The target is ribonuclease VapC from Rhodospirillales, shown here as a sequence that may be only one domain of the protein. VapC proteins are known as the toxin halves of bacterial toxin-antitoxin pairs. The binder is a nanobody, a single antibody domain that reaches its target mostly through three loops, CDR1, CDR2 and CDR3. Every structure and every outcome described here is computed: a model's opinion of the interface, not a laboratory result.

Target sequence: MSVVIDASVTLAWLFPEEKDDAIDTLWDRIITEGAVAPALWSLEVTNALLMAERRRRVTADEVAGFISQLGRVDVTLVAPPLPADTHLIVMLARAHRLTIYDAAYLALAHSRDLPLASLDAELIAAAKAIRVPVLPA

Starting binder sequence: EVQLVESGGGLVQAGGSLRLSCVASGITIRHKAMAWYRQPPGNERDWVATILEEITDYADSVKGRFTVSRDNAKNTLYLQMNSLEPEDTATYYCWDVNNDIWGQGTLVTVSS

Predicted structure:
């Protein structure tokens, strides 16, 4: 069973100081079973890695290593909807005070009947409010 | 087989009301995002309303006049349309947002 992943849970897996047993267990499952994400996920993760390099949290060689590590994961990227088809995303963003970008993850998890893997507290609360299962538990 | 069947359309005078129903079979609409769209004669389908759990949203043109709701026990989506105007004349469709499944539509004609 696939899972929808966001940038927060991805970065927690990549950065050693953010990993714990729950993140490791979740990503063992993700590596085996694959994941789903909105296409914007790749830009969010890459931007976060670049910002971490700019802040000297990681080196350019470490960024290359993190990208290689991500290459081990089968992530299915879902194209954004046309603007005329964004009504669910907009409704969720308004109701839960999310950015459109965060609401896209939530809408995707709902639409595919998949759990959402995230560490973002506001996104988690919104997922629970619409009965989308959240990982790690 | 998944089916959505709209009913409740008809001819109504301006200022009147209608209640549309959409009965789902083959899927359970409880906890699912559902929507109403309408297609005016000779035009594209326009979004009317979306519902998920207790959350609803409406097109500006119908806000305050139309109400989307559902009865989970009957697996039925509703659209209550009040203060109808000739511009509301259209074929109304319910839509399962997630599975891209449309009903056959029900015609609403609002006369002057």
């Amino acid at each position: 069973m696939s899972v929808v992943i966001d940038a927060s849970v991805t970065l927690a897996w990549l950065f050693p100081e953010e990993k714990d047993d729950a993140i490791d267990t979740l990503w063992d499952r993700i590596i085996t079973e694959g994941a789903v994400a909105p296409a914007l996920w790749s830009l969010e993760v890459t931007n976060a890695l670049l910002m971490a390099e700019r802040r000297r949290r990681v080196t350019a060689d470490e960024v290359a290593g993190f990208i290689s590590q991500l290459g081990r994961v089968d992530v299915t990227l879902v194209a954004p909807p046309l603007p005329a088809d964004t009504h669910l995303i907009v409704m969720l963003a308004r109701a839960h005070r999310l950015t459109i970008y965060d609401a896209a993850y939530l809408a995707l998890a709902h639409s595919r009947d998949l759990p959402l893997a995230s560490l973002d507290a506001e996104l988690i609360a919104a997922a629970k409010a619409i009965r989308v299962p959240v990982l790690p538990a | 087989e998944v089916q959505l069947v709209e009913s409740g359309g008809g001819l109504v005078q301006a200022g009147g009301s209608l209640r549309l129903s959409c009965v789902a079979s083959g899927i359970t609409i409880r906890h699912k995002a559902m929507a109403w769209y309408r297609q005016p004669p000779g035009n594209e389908r326009d979004w009317v309303a979306t519902i998920l759990e207790e959350i609803t949203d409406y097109a500006d043109s119908v806000k305050g006049r139309f109400t989307v709701s559902r009865d989970n026990a009957k697996n039925t989506l509703y659209l209550q349309m009040n203060s109808l105007e000739p511009e509301d004349t259209a074929t109304y469709y319910c839509w399962d947002v997630n599975n891209d499944i449309w009903g056959q539509g029900t015609l609403v004609t609002v006369s002057s």

Residues are numbered sequentially along each chain, not by an antibody scheme.

The site on the target is mostly helical. One stretch runs from His87 to His96 and offers Leu88, Met91 and Ala95 as greasy surface, with Arg94 as a positive charge. Beside it lie His110 and Ser111, and then Ile130 and Arg131. The site therefore mixes hydrophobic patches with basic and polar groups.

The starting nanobody meets it chiefly through CDR2. Binder Leu52 lies against the target's His110 and Ile130, Glu53 against Ile130, and Ile55 against Met91, Ala95 and His96. Thr50 touches Met91, and Asp57 pairs its charge with Arg94. In CDR1, His31 hydrogen-bonds to Arg131, Lys32 forms a salt bridge with Asp113, and Ala33 sits on Leu88. CDR3 adds Asn98, near His110 and Ser111, and framework Trp47 covers His87. This is the first working design; each candidate is compared with the working design of its moment.

## Candidate 1: Lys32 and Ala33

Two CDR1 mutations come together: asparagine in place of Lys32 and threonine in place of Ala33. Lys32 holds the salt bridge to the target's Asp113. Ala33 rests its small side chain on Leu88, while its backbone hydrogen-bonds to His110.

The candidate is a poorer predicted binder, and the working design stays. The model gives no dependable placement for either new side chain. Asparagine carries no charge to pair with Asp113, and threonine is bulkier than alanine; either change may contribute.

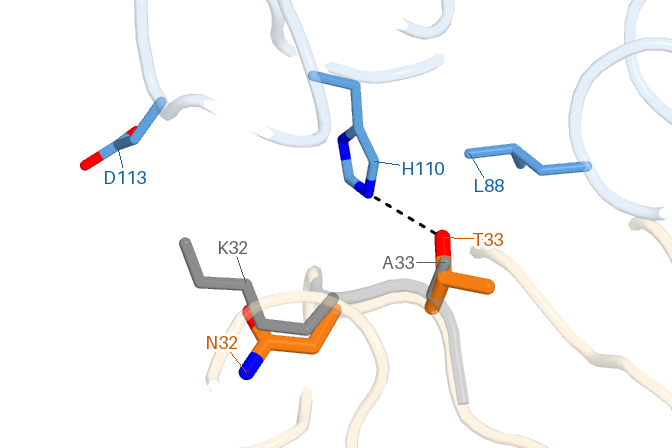
Threonine in place of Ala33 and asparagine in place of Lys32, with target residues Leu88, His110 and Asp113; old side chains are gray, new ones orange and target residues blue. Each close-up shows one of several predicted models, with close polar atoms joined by dashes; some don't hold up in repeat predictions, and the text doesn't count them.

## Candidate 2: His31 and Thr50

Here tyrosine stands in place of His31 and valine in place of Thr50. In the working design, His31 hydrogen-bonds to the target's Arg131 and lies against it, while Thr50 touches Met91 from CDR2.

Predicted binding is weaker, so neither mutation is carried forward. The new contacts cannot be read with confidence. Tyrosine is larger than histidine and may fit less well beside Arg131, but the pair does not show which mutation matters more.

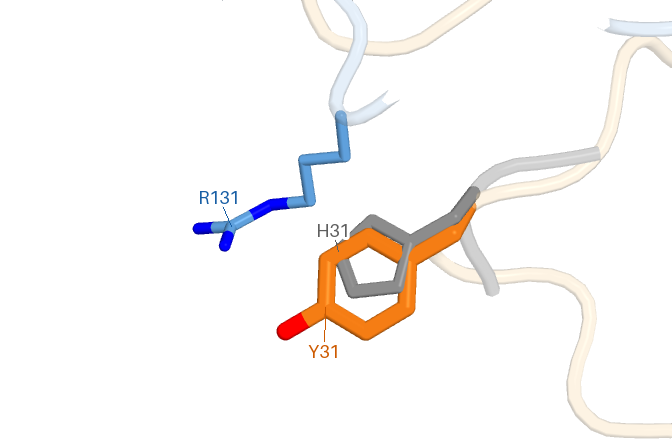
Tyrosine in place of His31, with target residue Arg131.

## Candidate 3: Leu52 and Val97

This candidate has isoleucine in place of Leu52 and isoleucine in place of Val97. Leu52, in CDR2, fills space against the target's His110 and Ile130. Val97, in CDR3, only grazes Leu88.

Together the mutations are expected to hurt, and the working design is unchanged. No reliable new contacts emerge. All the side chains involved are hydrophobic, so a loss of greasy character is not the explanation; the altered shape may be.

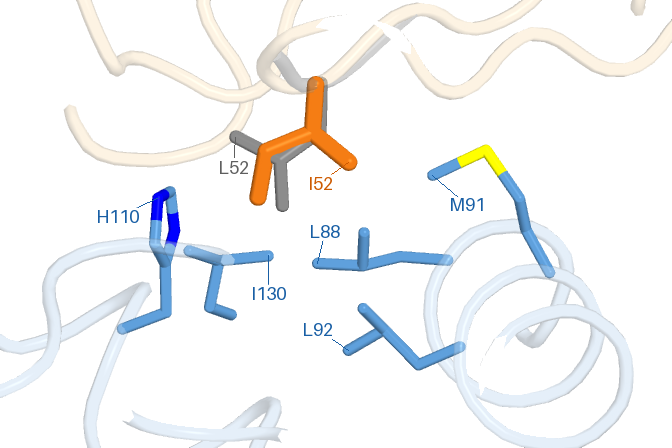
Isoleucine in place of Leu52, with target residues Leu88, Met91, Leu92, His110 and Ile130.

## Candidate 4: Glu53 and Ile55

Both mutations fall in CDR2: tryptophan in place of Glu53 and aspartate in place of Ile55. Glu53 leans on the target's Ile130. Ile55 covers Met91, Ala95 and His96.

This is a better predicted binder, and it becomes the working design with both mutations. Trp53 now covers Ile130 and Arg131, and its side chain hydrogen-bonds to the backbone of Ile130. Asp55 keeps its predecessor's three neighbors and adds a hydrogen bond to His96. Elsewhere, binder Glu54 gains a salt bridge with Arg131, while His31 loses its contacts there. A likely reason is the broad aromatic surface of tryptophan together with the new polar contacts, though the pair cannot be split.

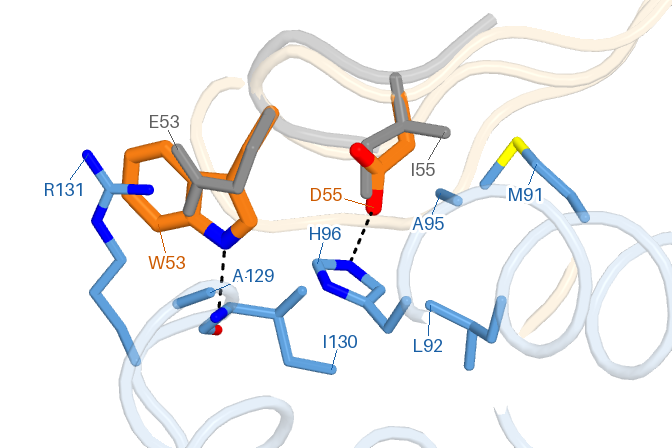
Aspartate in place of Ile55 and tryptophan in place of Glu53, with target residues Met91, Leu92, Ala95, His96, Ala129, Ile130 and Arg131.

## Candidate 5: Ala33 and Glu54

Leucine comes in place of Ala33, and glutamine in place of Glu54. Ala33 still sits on the target's Leu88 with its backbone bonded to His110. Glu54 holds the salt bridge to Arg131.

The candidate is a much poorer predicted binder, and the working design stands. Neither new residue has a trustworthy placement. Leucine asks for more room than alanine, and glutamine lacks the negative charge that suits Arg131, so both could plausibly contribute.

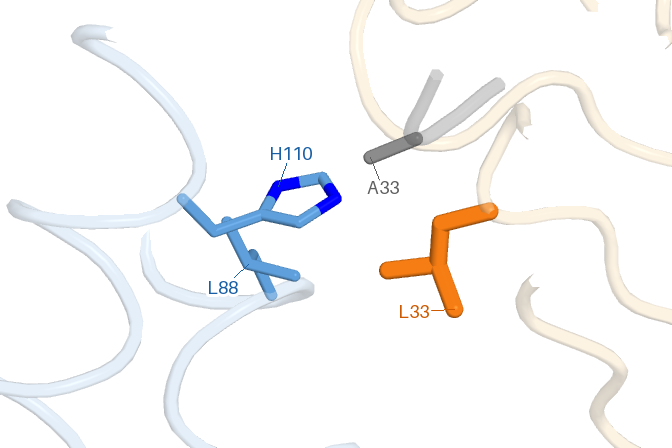
Leucine in place of Ala33, with target residues Leu88 and His110.

## Candidate 6: Leu52 and Asp55

The mutations are valine in place of Leu52 and asparagine in place of Asp55. Leu52 contacts the target's His110 and Ile130; Asp55 touches Met91, Ala95 and His96, with a hydrogen bond to His96.

Predicted binding is far weaker, and both mutations are dropped. The new arrangement is too uncertain to describe. Valine is smaller than leucine and may fill the space beside Ile130 less well, but the asparagine change cannot be excluded as a cause.

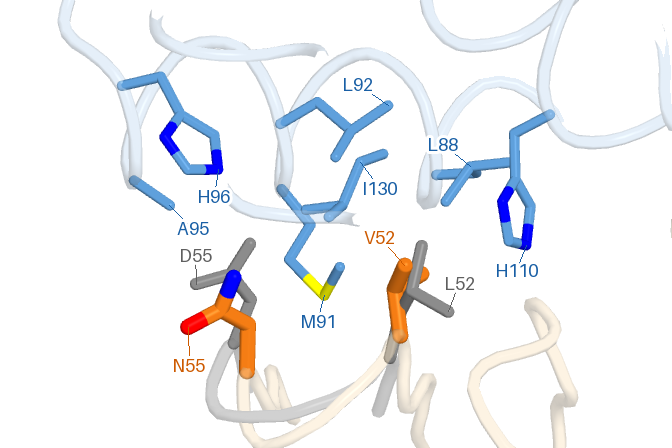
Asparagine in place of Asp55 and valine in place of Leu52, with target residues Leu88, Met91, Leu92, Ala95, His96, His110 and Ile130.

## Candidate 7: Leu52 and Thr56

Tyrosine takes the place of Leu52, and methionine the place of Thr56. Leu52 has the same two target neighbors, His110 and Ile130, while Thr56 makes only marginal contact with Met91.

The pair is expected to hurt badly, leaving the working design as it was. No firm contacts can be assigned. Tyrosine is much larger than leucine and also polar at its tip, so it may not fit the space leucine occupies.

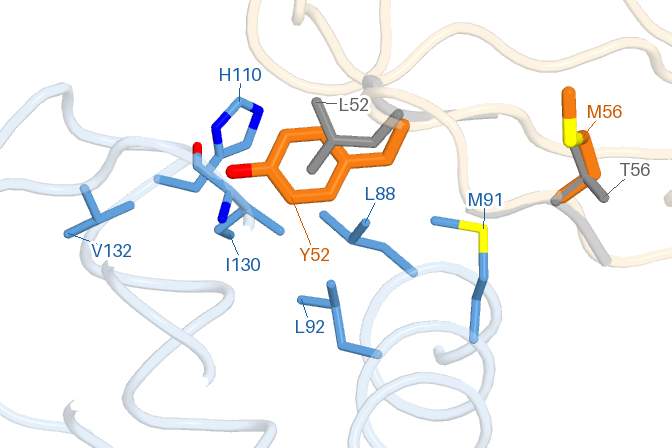
Tyrosine in place of Leu52 and methionine in place of Thr56, laid onto the earlier design's pose, with target residues Leu88, Met91, Leu92, His110, Ile130 and Val132.

## Candidate 8: Leu52 and Asp57

This one has glutamine in place of Leu52 and tyrosine in place of Asp57. Leu52 supplies hydrophobic contact with the target's Ile130 and also meets His110. Asp57 touches Met91 and forms a salt bridge with Arg94.

It is a far poorer predicted binder, and the working design holds. The model does not settle on a clear interface for the new residues. Glutamine puts a polar group near Ile130, and tyrosine has no negative charge for Arg94; the losses probably add up.

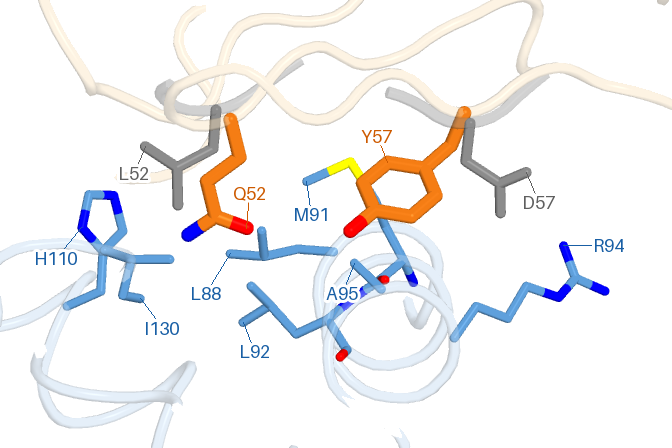
Glutamine in place of Leu52 and tyrosine in place of Asp57, laid onto the earlier design's pose, with target residues Leu88, Met91, Leu92, Arg94, Ala95, His110 and Ile130.

## Candidate 9: Ala33 and Ile51

Two tyrosines arrive, one in place of Ala33 and one in place of Ile51. Ala33 lies on the target's Leu88 and uses its backbone to bond to His110. Ile51, in CDR2, has only a faint contact with Met91.

Predicted binding drops steeply, and nothing is carried forward. Where the tyrosines would go remains unclear. Both are bulky, and the one replacing alanine is a particularly large increase, so crowding is a reasonable inference.

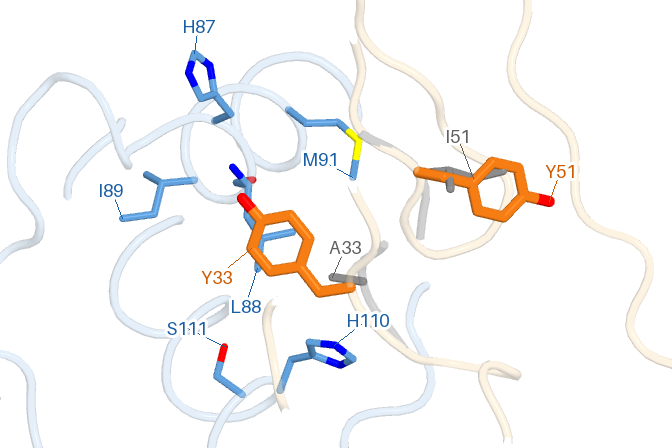
Tyrosine in place of Ala33 and of Ile51, laid onto the earlier design's pose, with target residues His87, Leu88, Ile89, Met91, His110 and Ser111.

## Candidate 10: Asp55 and Asn98

Leucine comes in place of Asp55, and serine in place of Asn98. Asp55 touches the target's Met91, Ala95 and His96 and hydrogen-bonds to His96. Asn98, in CDR3, hydrogen-bonds to His110 and lies against Ser111.

The outcome is about level with the working design, which stays. Leu55 keeps Met91 and Ala95 but loses His96; Ser98 keeps Ser111 but loses the bond to His110. Leucine's hydrophobic contact may offset some of the lost polar contact.

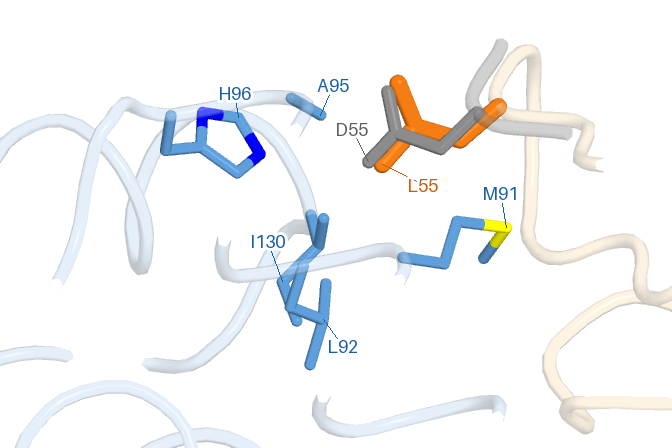
Leucine in place of Asp55, with target residues Met91, Leu92, Ala95, His96 and Ile130.

## Candidate 11: Leu52 and Asn98

Isoleucine is again in place of Leu52, now alongside glutamate in place of Asn98. Leu52 touches the target's His110 and Ile130. Asn98 bonds to His110 and rests on Ser111.

The candidate is a much poorer predicted binder, so the working design does not move. Its contacts cannot be resolved. Glutamate brings a charge and more length to a spot held by a neutral side chain, which may hurt, but isoleucine also accompanies a loss in Candidate 3.

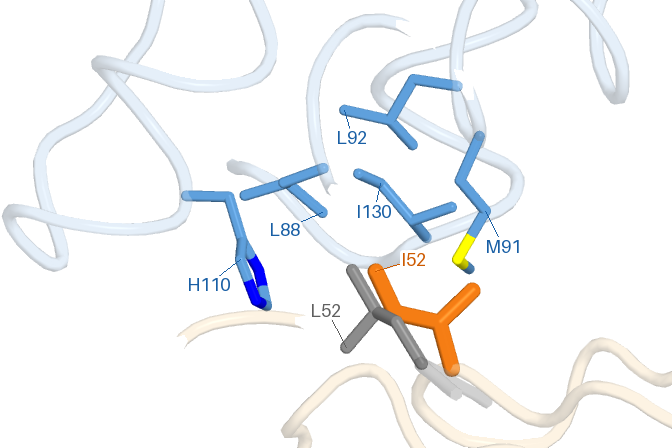
Isoleucine in place of Leu52, with target residues Leu88, Met91, Leu92, His110 and Ile130.

## Candidate 12: His31 and Trp53

Lysine stands in place of His31 and alanine in place of Trp53. His31 now has only slight contact with the target's His110. Trp53 covers Ile130 and Arg131 and hydrogen-bonds to the backbone of Ile130.

Predicted binding is far weaker, and the working design keeps both residues. No new contacts can be stated with confidence. Alanine can supply neither tryptophan's large surface nor its side-chain hydrogen bond, a likely part of the loss, though lysine's share is unknown.

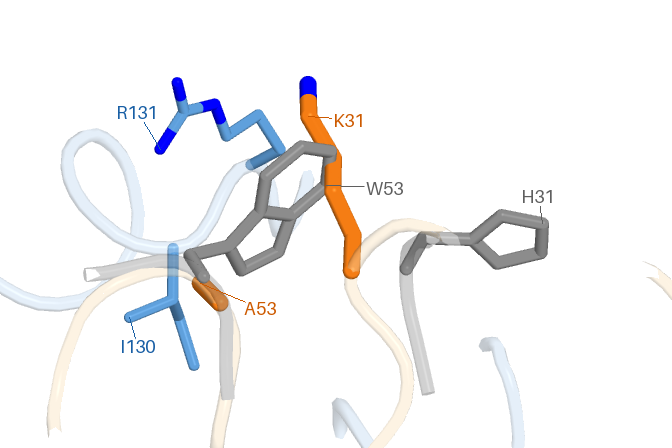
Alanine in place of Trp53 and lysine in place of His31, laid onto the earlier design's pose, with target residues Ile130 and Arg131.

## Candidate 13: Leu52 and Asp57

Glycine comes in place of Leu52, and glutamate in place of Asp57. Leu52 makes its contacts with the target's His110 and Ile130, and Asp57 its salt bridge with Arg94 beside Met91.

The mutations are expected to hurt severely, and neither is retained. The model offers no dependable view of the altered loop. Glycine has no side chain to replace leucine's contacts, which probably matters; glutamate keeps the negative charge but is longer.

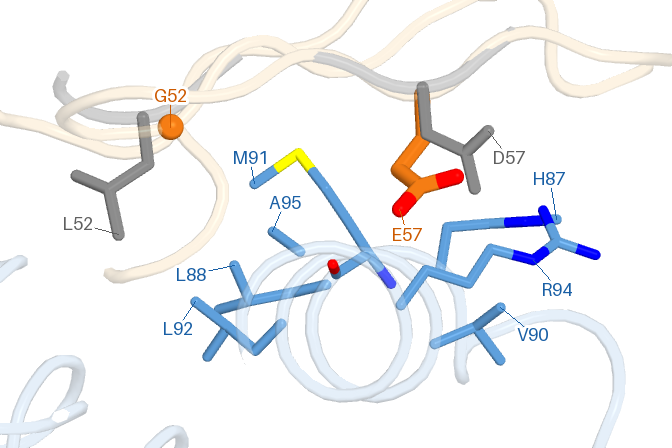
Glycine in place of Leu52 and glutamate in place of Asp57, laid onto the earlier design's pose, with target residues His87, Leu88, Val90, Met91, Leu92, Arg94 and Ala95.

## Candidate 14: Ala33 and Asn98

The pair is methionine in place of Ala33 and leucine in place of Asn98. Ala33 sits on the target's Leu88, its backbone bonded to His110; Asn98 bonds to His110 and touches Ser111.

This is a far poorer predicted binder, and the working design remains. Neither side chain finds a convincing position. Methionine is much larger than alanine, and leucine cannot form asparagine's side-chain hydrogen bonds; either could be responsible.

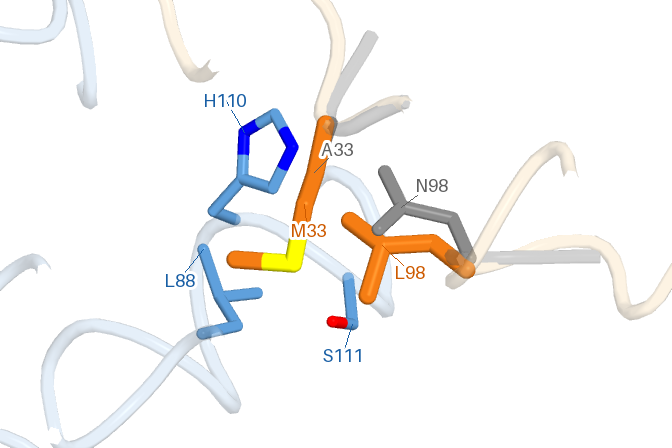
Leucine in place of Asn98 and methionine in place of Ala33, laid onto the earlier design's pose, with target residues Leu88, His110 and Ser111.

## Candidate 15: Arg30 and Ile51

Glutamate comes in place of Arg30, and asparagine in place of Ile51. Arg30, in CDR1, has no steady contact with the target. Ile51 just brushes Met91.

Predicted binding is stronger, and both mutations enter the working design. Yet the local picture hardly changes: Glu30 has no steady target contact either, and Asn51 still just brushes Met91. These contacts do not explain the gain, nor show which mutation brings it.

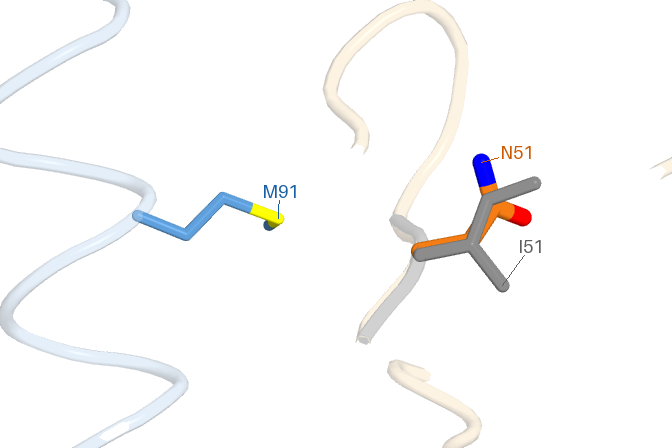
Asparagine in place of Ile51, with target residue Met91.

## Candidate 16: Asn51 and Leu52

Serine is in place of the new Asn51, and methionine in place of Leu52. Asn51 has its marginal contact with the target's Met91, while Leu52 lies against His110 and Ile130.

The candidate is a much poorer predicted binder; the working design stays. The new contacts are not reliably defined. Methionine is hydrophobic like leucine but longer and unbranched, so shape may again matter, with serine's effect unresolved.

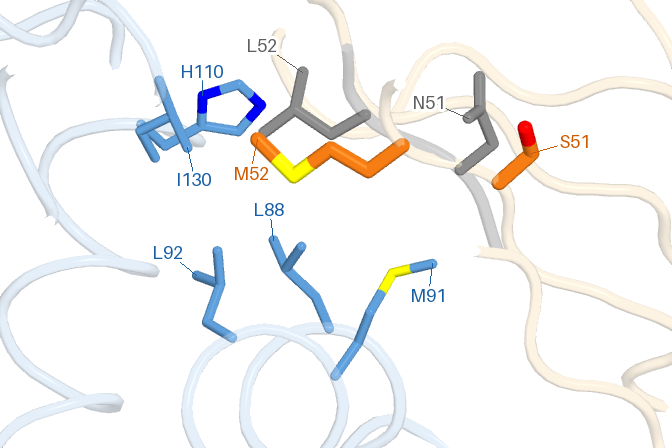
Methionine in place of Leu52 and serine in place of Asn51, with target residues Leu88, Met91, Leu92, His110 and Ile130.

## Candidate 17: Asp55 and Asn98

The mutations of Candidate 10 return on the newer working design: leucine in place of Asp55 and serine in place of Asn98. Asp55 has the same target contacts as before, including the hydrogen bond to His96. Asn98 now hydrogen-bonds to both His110 and Ser111.

Once more, predicted binding is essentially unchanged, and the working design is kept. Leu55 retains Met91 and Ala95, and Ser98 still touches Ser111, but the hydrogen bonds are gone. As before, leucine's greasy contact may compensate in part.

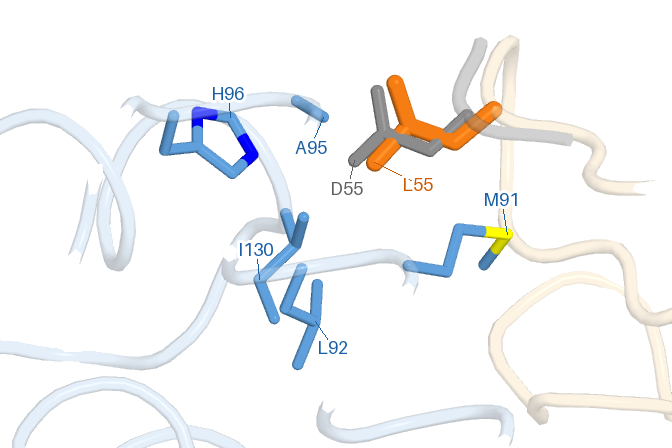
Leucine in place of Asp55, with target residues Met91, Leu92, Ala95, His96 and Ile130.

## Candidate 18: Asp57 and Val97

Arginine comes in place of Asp57, and phenylalanine in place of Val97. Asp57 lies against the target's Met91 and Arg94 and forms a salt bridge with Arg94. Val97 now rests on Leu88.

The pair is expected to hurt badly, and the working design is unchanged. No settled contacts replace the old ones. Arginine sets a positive charge near the target's own Arg94, so repulsion is a likely factor, while phenylalanine is also much larger than valine.

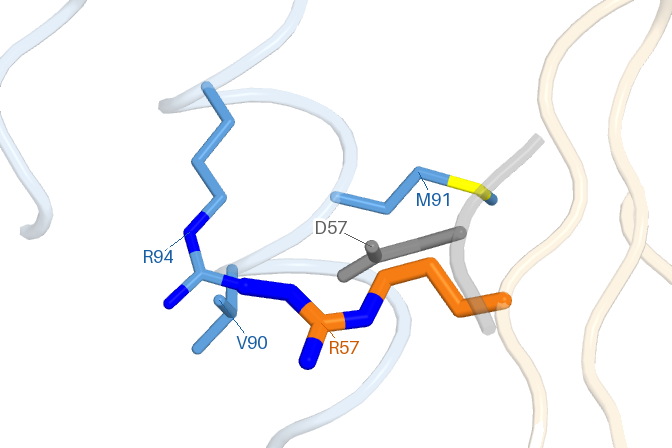
Arginine in place of Asp57, with target residues Val90, Met91 and Arg94.

## The resulting design

The overall best is the working design left by Candidate 15. It differs from the start by Glu30, Asn51, Trp53 and Asp55, and is a far better predicted binder, with moderate confidence in its interface.

Final binder sequence: EVQLVESGGGLVQAGGSLRLSCVASGITIEHKAMAWYRQPPGNERDWVATNLWEDTDYADSVKGRFTVSRDNAKNTLYLQMNSLEPEDTATYYCWDVNNDIWGQGTLVTVSS

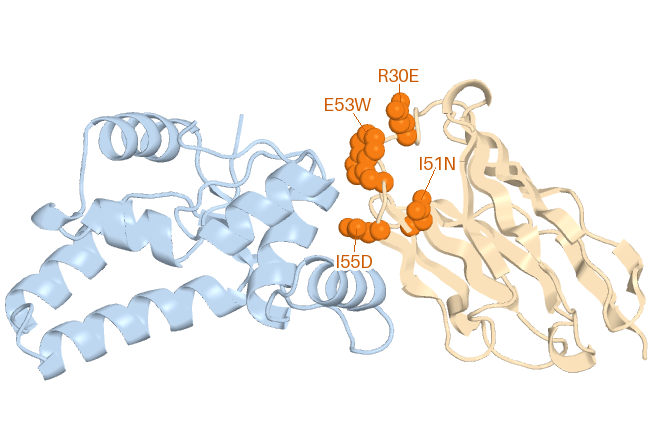
The whole final complex, with the target pale blue, the binder pale orange and the side chains that differ from the start as orange spheres.

## What this target wants from a binder

The predictions favor a CDR2-centered interface. At position 52 they favor leucine against the target's His110 and Ile130: isoleucine, valine, methionine, tyrosine, glutamine and glycine all appear in losing candidates, though always with a second mutation. At 53, a large aromatic side chain suits Ile130 and Arg131. Acidic residues at 54 and 57 match Arg131 and Arg94; for 57, even glutamate appears in a losing pair, so aspartate is the safer choice.

Position 33 appears to want a small residue beside Leu88, since threonine, leucine, methionine and tyrosine all accompany losses. Position 55 is more forgiving: aspartate and leucine perform alike when leucine comes with serine at 98. At 98, asparagine or serine looks safer than glutamate or leucine, and at 97 valine is safer than isoleucine or phenylalanine.

What to avoid, then, is bulk at 33, any casual replacement of Leu52, and lost or reversed charge opposite the target's arginines. Because every candidate pairs two mutations, these remain leanings, not isolated effects. The gain with Glu30 and Asn51 is a reminder that visible contacts do not account for everything.